Side-chain changes in a minibinder for a DUF4145 domain-containing protein

The starting design is an 87-residue minibinder that rests mainly its second and third helices against its target, a DUF4145 domain-containing protein.

Target sequence: MQFSSQNLKEILNTTNERDLYIVGHMYIENMLDRILETKFRIPSKALDSTLFTTNLKMDILEEAGLIKGRVKKNVELLFRIRNRYAHKLAPNEQRICNYIRELDLLGVTVNTSKKYEKYRICVIRTVSALNRILTS

Starting design: NRRQRRMLRRYRKLWKLAKRRLGDLVEPAFADFMDDLLDSIQAAIDAGDPGQAEQLRLFMVFADFIMRHLAKDIAAYEAWRGRGGGR

Structure prediction before any mutation:
């Protein structure tokens, strides 16, 4: 299994803070693709198509009952964070902070005021939840 | 059943239109996947196997979502071309 939570934790902890939103998004979308490929045998080359958008992937996975609740909300928020970061010459930091505040730790209680630490934890927990879907 | 066959005919018609209108935006691997999906739906309808009923329902829902997204893609692409963007 390539997606161990310890390996992801090490990668996120050594990733430059400016790159965190890109790396986090990459891991989440890769997990969505692995689920679609494994559970529905959608070829990875088809999933790379510009017509196979993230929104389409989420619609399929939600309708199949594989992504819902807090995990679905986290995935959507992580994409919004990355999109806000990518689309602005000077990203709106308050909007990004608000999205991070909405992220769910998925059953872990962490007493931290650091936004990047909360983001890292939420990515790790969300990827772990997606991996359980993949391997179930 | 007749409703499923009617819907599949609609999906095939829109898929043919999407390939024509989107042209090079339709990557070969995506086109192959779509052809296989629609053929699998046809085969499941023809077989009429109650043990495959839930899988058929899901594939038809997947096709429906994909066709809705393709319809939006066609509309957006045609609007872009109408403003001179493709020519």
């Amino acid at each position: 299994m390539q997606f161990s939570s310890q390996n992801l934790k090490e990668i996120l902890n050594t990733t430059n803070e400016r790159d965190l939103y890109i790396v986090g998004h990459m891991y989440i979308e890769n997990m969505l693709d692995r689920i679609l490929e494994t559970k529905f045998r959608i070829p990875s080359k088809a999933l790379d198509s510009t017509l196979f958008t993230t929104n389409l992937k989420m619609d399929i996975l939600e309708e199949a009952g594989l992504i819902k609740g807090r995990v679905k909300k986290n995935v959507e928020l992580l994409f919004r964070i990355r999109n806000r970061y990518a689309h602005k010459l000077a990203p709106n930091e308050q909007r990004i902070c608000n999205y991070i505040r909405e992220l769910d730790l998925l059953g872990v209680t962490v007493n931290t005021s650091k936004k990047y630490e909360k983001y890292r934890i939420c990515v790790i927990r969300t990827v772990s939840a997606l991996n359980r879907i993949l391997t179930s | 059943n007749r409703r499923q066959r009617r819907m599949l005919r609609r999906y095939r018609k829109l898929w043919k239109l999407a390939k024509r209108r989107l042209g090079d935006l339709v990557e070969p691997a995506f086109a192959d996947f779509m052809d296989d999906l629609l053929d699998s739906i046809q085969a499941a309808i023809d077989a009429g196997d109650p043990g495959q009923a839930e899988q058929l329902r899901l594939f038809m829902v997947f096709a429906d979502f994909i066709m809705r997204h393709l319809a939006k893609d066609i509309a957006a692409y045609e609007a872009w071309r109408g403003r001179g963007g493709g020519r």

On the binder's second helix, Ala29, Phe30 and Phe33 cover the target's stretch from Ile42 to Phe52. Nearby, binder Leu22 and Val26 meet target Leu51, and binder Glu27 hydrogen-bonds to target Ser49 and Thr50. The third helix lies across target Phe40 and a target helix carrying Leu56, Asp59, Ile60 and Glu63.

All structures and binding effects here are computed, not measured. Each mutant is built on the best design so far, called the template, and compared with it.

1. Binder Phe65, on the third helix, lies against target Asp59 and Glu63. Is the phenylalanine 65 to valine mutant going to bind worse? Prediction: No, better. Valine keeps both neighbours and adds target Ile60. Binder Arg68 gains a salt bridge to target Glu63, while binder Glu27 loses its hydrogen bond to target Ser49. A compact side chain probably fits between the acidic residues more easily than a ring. This mutant becomes the template.

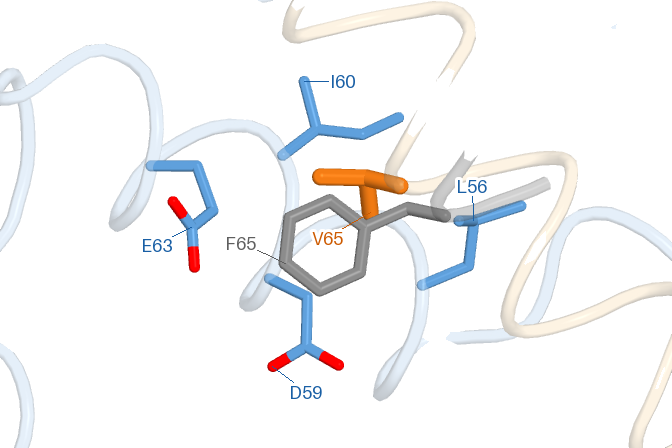
Phenylalanine 65 (gray) to valine (orange), with target Leu56, Asp59, Ile60 and Glu63 in blue. The close-ups each come from a single predicted structure, whose polar contacts are dashed; some don't hold up in repeat predictions, and the text doesn't count them.

2. Binder Glu27, in the loop before the second helix, touches target Ser49 and hydrogen-bonds to Thr50's side chain and backbone. Should we expect glutamate 27 to proline to leave binding intact, or change it? Prediction: Change it, greatly for the worse. Proline touches target Ser49 and Leu51 but forms neither hydrogen bond. Binder Leu22 leaves target Leu51, although binder Phe59 and Phe62 gain aromatic contacts. The rigid ring may unsettle the loop in this particular template.

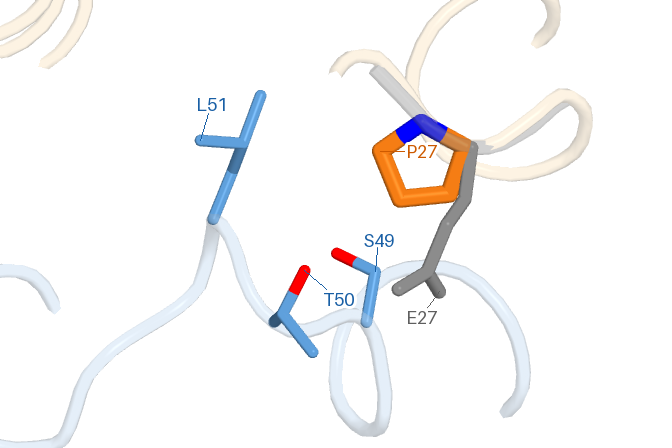
Glutamate 27 to proline, with target Ser49, Thr50 and Leu51.

3. Binder Phe62, on the third helix, contacts target Phe40, Ile42 and Ile60. What happens to binding if we mutate phenylalanine 62 to alanine? Prediction: Binding increases. Alanine retains only Phe40, and binder Leu22 leaves target Leu51. However, binder Gln55 and Arg57 now hydrogen-bond to the backbones of target Lys39 and Ala64, respectively, and binder Leu58 reaches Lys39. Removing bulk seems to let more of the helix settle against the target. The template now carries Val65 and Ala62.

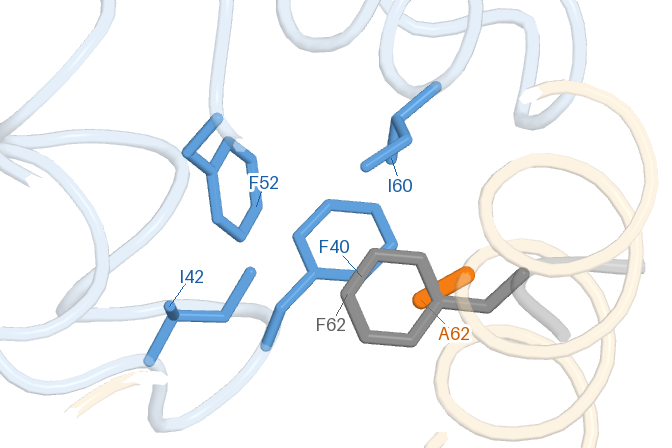
Phenylalanine 62 to alanine, with target Phe40, Ile42, Phe52 and Ile60.

4. In this template, binder Glu27 still touches target Ser49 and bonds to Thr50. Is the glutamate 27 to proline mutant going to bind worse here? Prediction: No, about equally. Proline again meets target Ser49 and Leu51, while binder Phe30 loses Ser49. Its cost apparently depends on the rest of the interface, though the contacts do not settle why. The template keeps Glu27.

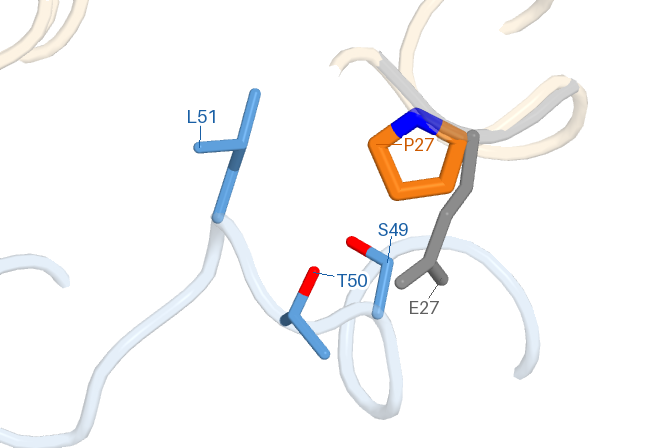
Glutamate 27 to proline, beside target Ser49, Thr50 and Leu51.

5. Binder Phe33, on the second helix, sits among target Ile42, Pro43, Ala46 and Phe52. Should phenylalanine 33 to methionine leave binding intact, or change it? Prediction: Leave it intact. Methionine reaches the same residues, suggesting that this patch takes hydrophobic bulk with or without a ring.

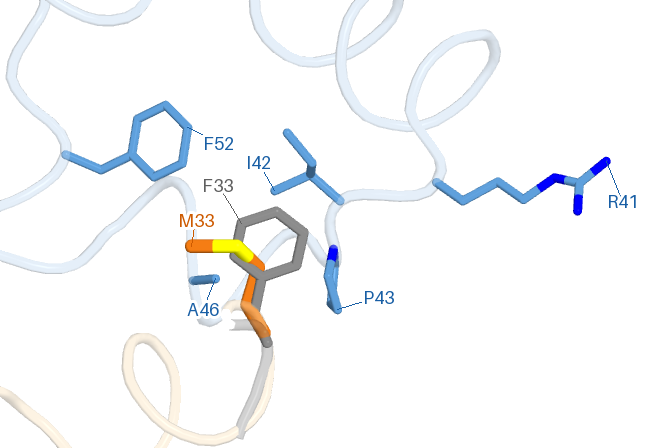
Phenylalanine 33 to methionine, with target Ile42, Pro43, Ala46 and Phe52.

6. Binder Val61, on the third helix, touches target Glu63 and Ala64. What happens if we introduce valine 61 to isoleucine? Prediction: Binding stays put. Isoleucine keeps both contacts, while binder Arg57 loses its hydrogen bond to target Ala64. The extra carbon appears to find nothing new to cover.

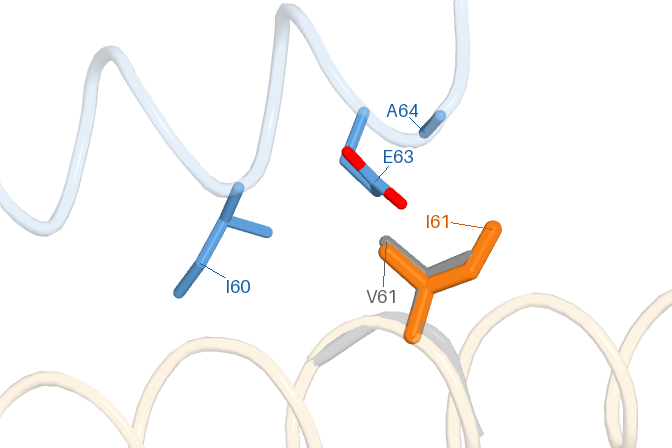
Valine 61 to isoleucine, with target Ile60, Glu63 and Ala64.

7. Binder His69, on the third helix, rests on target Asn55 and Leu56 and hydrogen-bonds to Asp59. Will histidine 69 to arginine weaken binding? Prediction: No, it is about equal. Arginine keeps only Leu56 and, despite its charge, forms no salt bridge to Asp59. The histidine's hydrogen bond may contribute little.

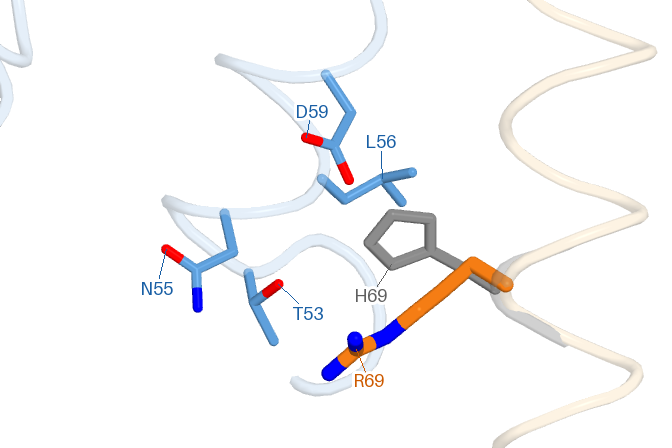
Histidine 69 to arginine, with target Thr53, Asn55, Leu56 and Asp59.

8. Binder Glu27 links its loop to target Ser49 and Thr50. Should we expect glutamate 27 to leucine to preserve binding, or change it? Prediction: Preserve it. Leucine only grazes Ser49, and binder Val26 loses touch with target Leu51. The lost bonds to Thr50 seem dispensable in this template, perhaps because water competes for them.

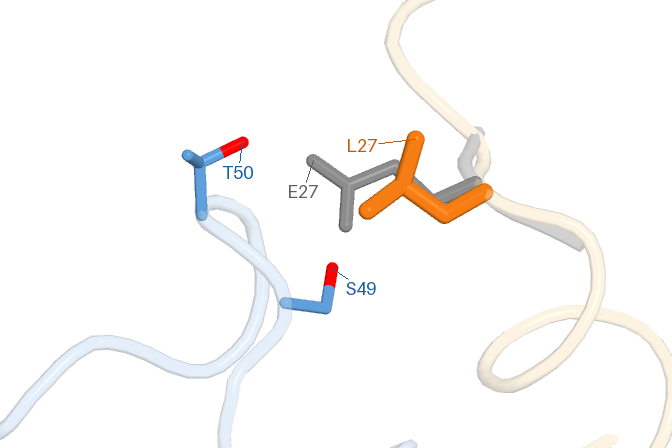
Glutamate 27 to leucine, with target Ser49 and Thr50.

9. Binder Leu58, on the third helix, leans on target Lys39 and Phe40. What does leucine 58 to tyrosine do to binding? Prediction: Binding holds steady. Tyrosine keeps both and extends to target Ala64 and Leu66, while binder Phe59 parts from target Phe40. The gain and loss may cancel.

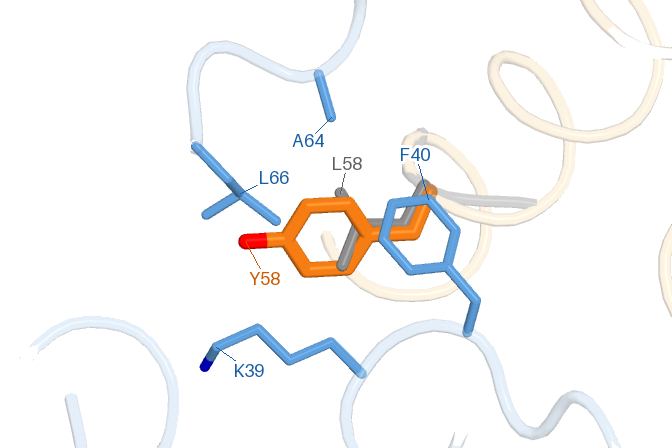
Leucine 58 to tyrosine, with target Lys39, Phe40, Ala64 and Leu66.

10. Binder Arg68, on the third helix, forms a salt bridge with target Glu63. Is the arginine 68 to tyrosine mutant going to bind worse? Prediction: No, about equally. Tyrosine finds no lasting contact, but binder Asp64 is no longer close to target Glu63. Relief of that repulsion could offset the missing bridge.

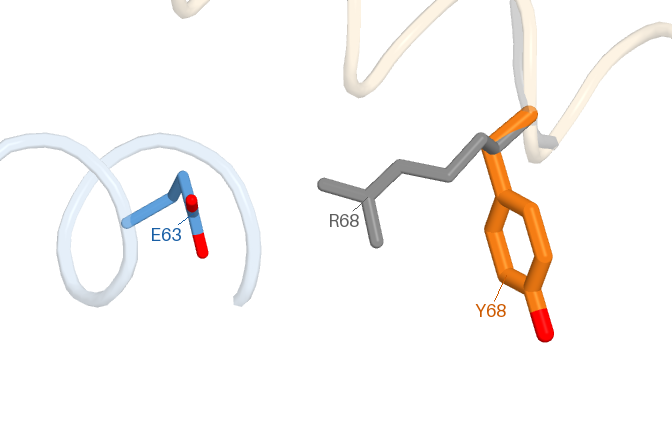
Arginine 68 to tyrosine, with target Glu63.

11. The template still has Leu58 against target Lys39 and Phe40. Should leucine 58 to valine leave binding intact, or alter it? Prediction: Leave it intact. The shorter valine touches only Phe40, which binder Phe59 no longer reaches. Together with the tyrosine mutant, this suggests that size matters little here.

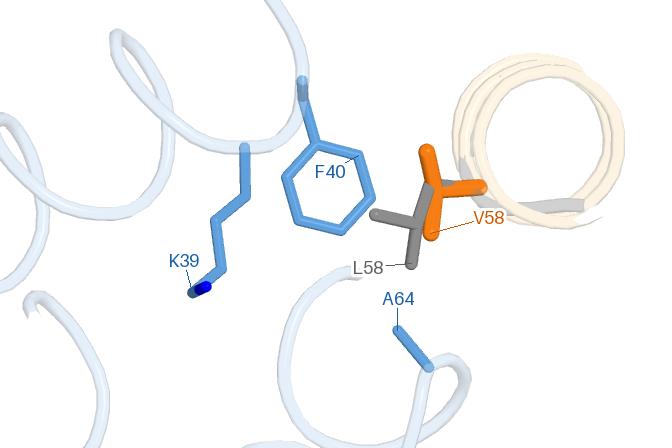
Leucine 58 to valine, with target Lys39, Phe40 and Ala64.

12. Binder Ile66, on the third helix, nestles against target Phe52, Leu56 and Ile60. What happens with isoleucine 66 to methionine? Prediction: Binding stays put. Methionine covers the same hydrophobic cluster, which probably explains the tie, although binder Phe59 loses target Arg41.

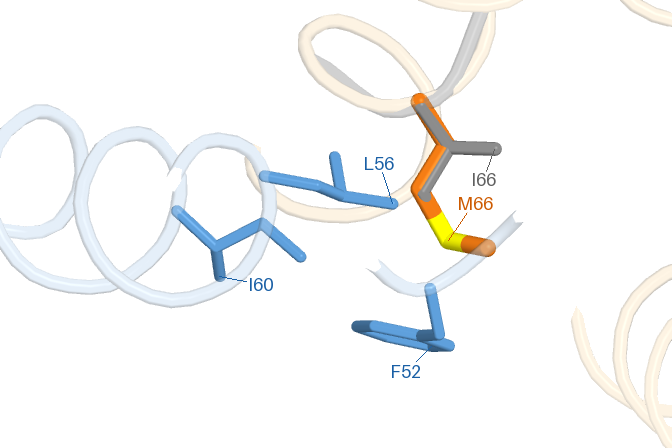
Isoleucine 66 to methionine, with target Phe52, Leu56 and Ile60.

13. Back in the loop, binder Glu27 contacts target Ser49 and Thr50. Will the glutamate 27 to histidine mutant bind worse? Prediction: No, about the same. Histidine touches Ser49 without bonding to Thr50, and binder Phe30 loses Ser49. Again, this template appears not to depend on those hydrogen bonds.

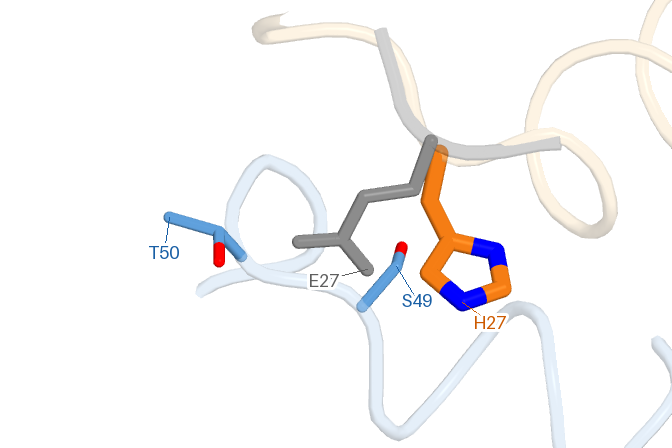
Glutamate 27 to histidine, with target Ser49 and Thr50.

14. Binder Asp73, on the third helix, just brushes target Leu51. Should we expect aspartate 73 to asparagine to preserve binding, or change it? Prediction: Preserve it. Asparagine makes the same glancing contact, so the charge probably matters little at this edge.

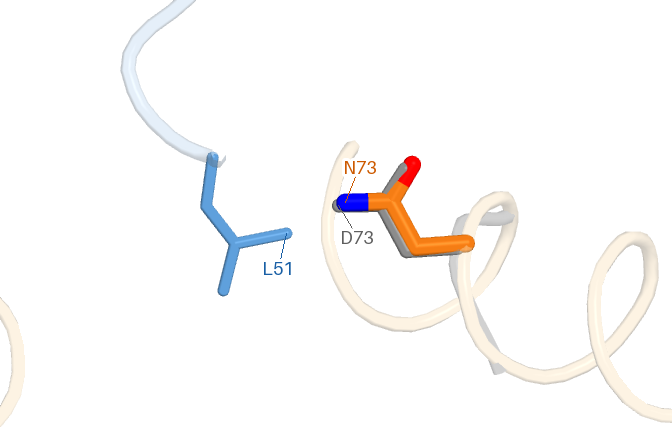
Aspartate 73 to asparagine, with target Leu51.

15. Binder Val26, in the loop, rests on target Leu51. What happens if we introduce valine 26 to tyrosine? Prediction: Binding is about unchanged. Tyrosine stays on Leu51, while binder Phe30, Phe59 and His69 lose target Ser49, Phe40 and Asn55, respectively. The ring finds no new partner, and those losses seem to cost little.

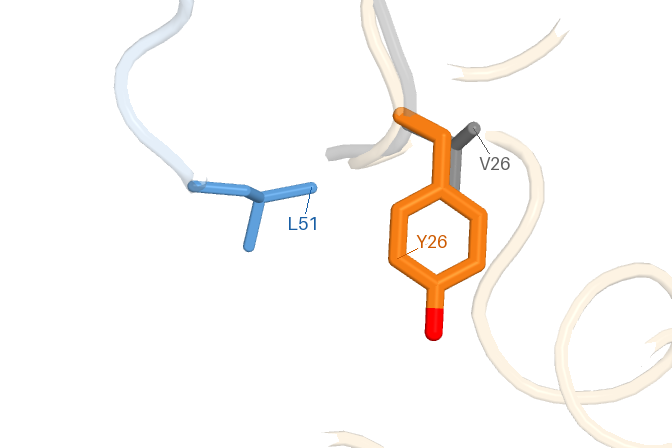
Valine 26 to tyrosine, with target Leu51.

16. Binder Val61 sits beside target Glu63 and Ala64. Is the valine 61 to threonine mutant going to bind worse? Prediction: No, about equally. Threonine keeps both contacts. Like valine and isoleucine, it branches near the backbone, so shape may count for more than polarity here.

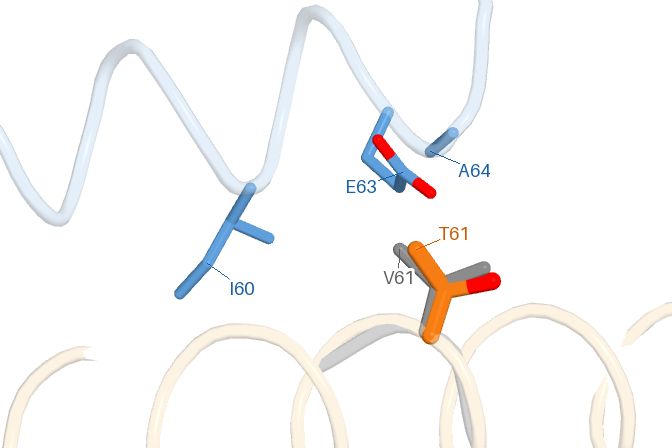
Valine 61 to threonine, with target Ile60, Glu63 and Ala64.

17. Binder Phe59, on the third helix, touches target Phe40 and Arg41. Should phenylalanine 59 to glutamate leave binding intact, or change it? Prediction: Leave it intact. Glutamate makes no stable contact, even with the positive Arg41, which suggests that the ring's packing is peripheral.

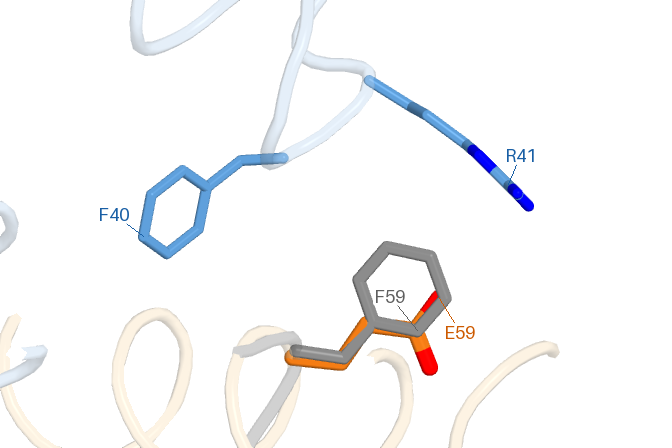
Phenylalanine 59 to glutamate, with target Phe40 and Arg41.

The best design overall is mutant 3, which combines phenylalanine 65 to valine with phenylalanine 62 to alanine. It is predicted to bind far better than the starting design.

Final design: NRRQRRMLRRYRKLWKLAKRRLGDLVEPAFADFMDDLLDSIQAAIDAGDPGQAEQLRLFMVAADVIMRHLAKDIAAYEAWRGRGGGR

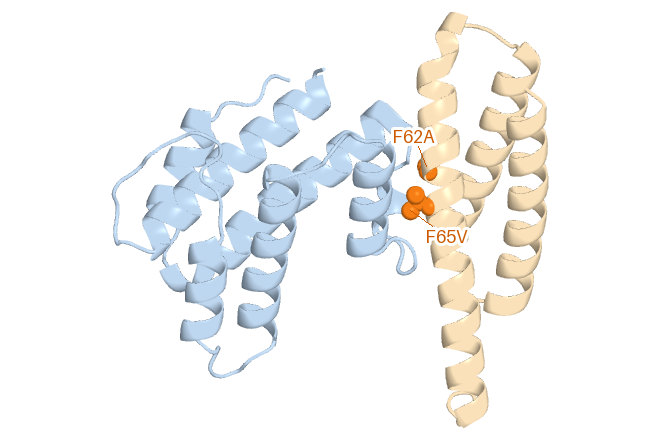
The final complex, with the target in pale blue, the binder in pale orange, and binder Ala62 and Val65 as orange spheres.

What does this target want? The predictions favor small side chains in the middle of the third helix's binding face: alanine at binder position 62, against target Phe40, and valine at 65, against target Asp59, Ile60 and Glu63. Larger hydrophobic residues carry the modelled packing around them. Binder Phe30 covers target Leu51 and Phe52, position 33 takes phenylalanine or methionine beside target Ile42, and position 66 takes isoleucine or methionine against target Phe52, Leu56 and Ile60.

Binder positions 26, 58, 59, 61, 68, 69 and 73 tolerate the replacements tried, with no predicted reward for extra bulk or altered charge. The predictions favor avoiding phenylalanine at 62 and 65, and treating proline at 27 with caution, since it is harmless in one template and very costly in another.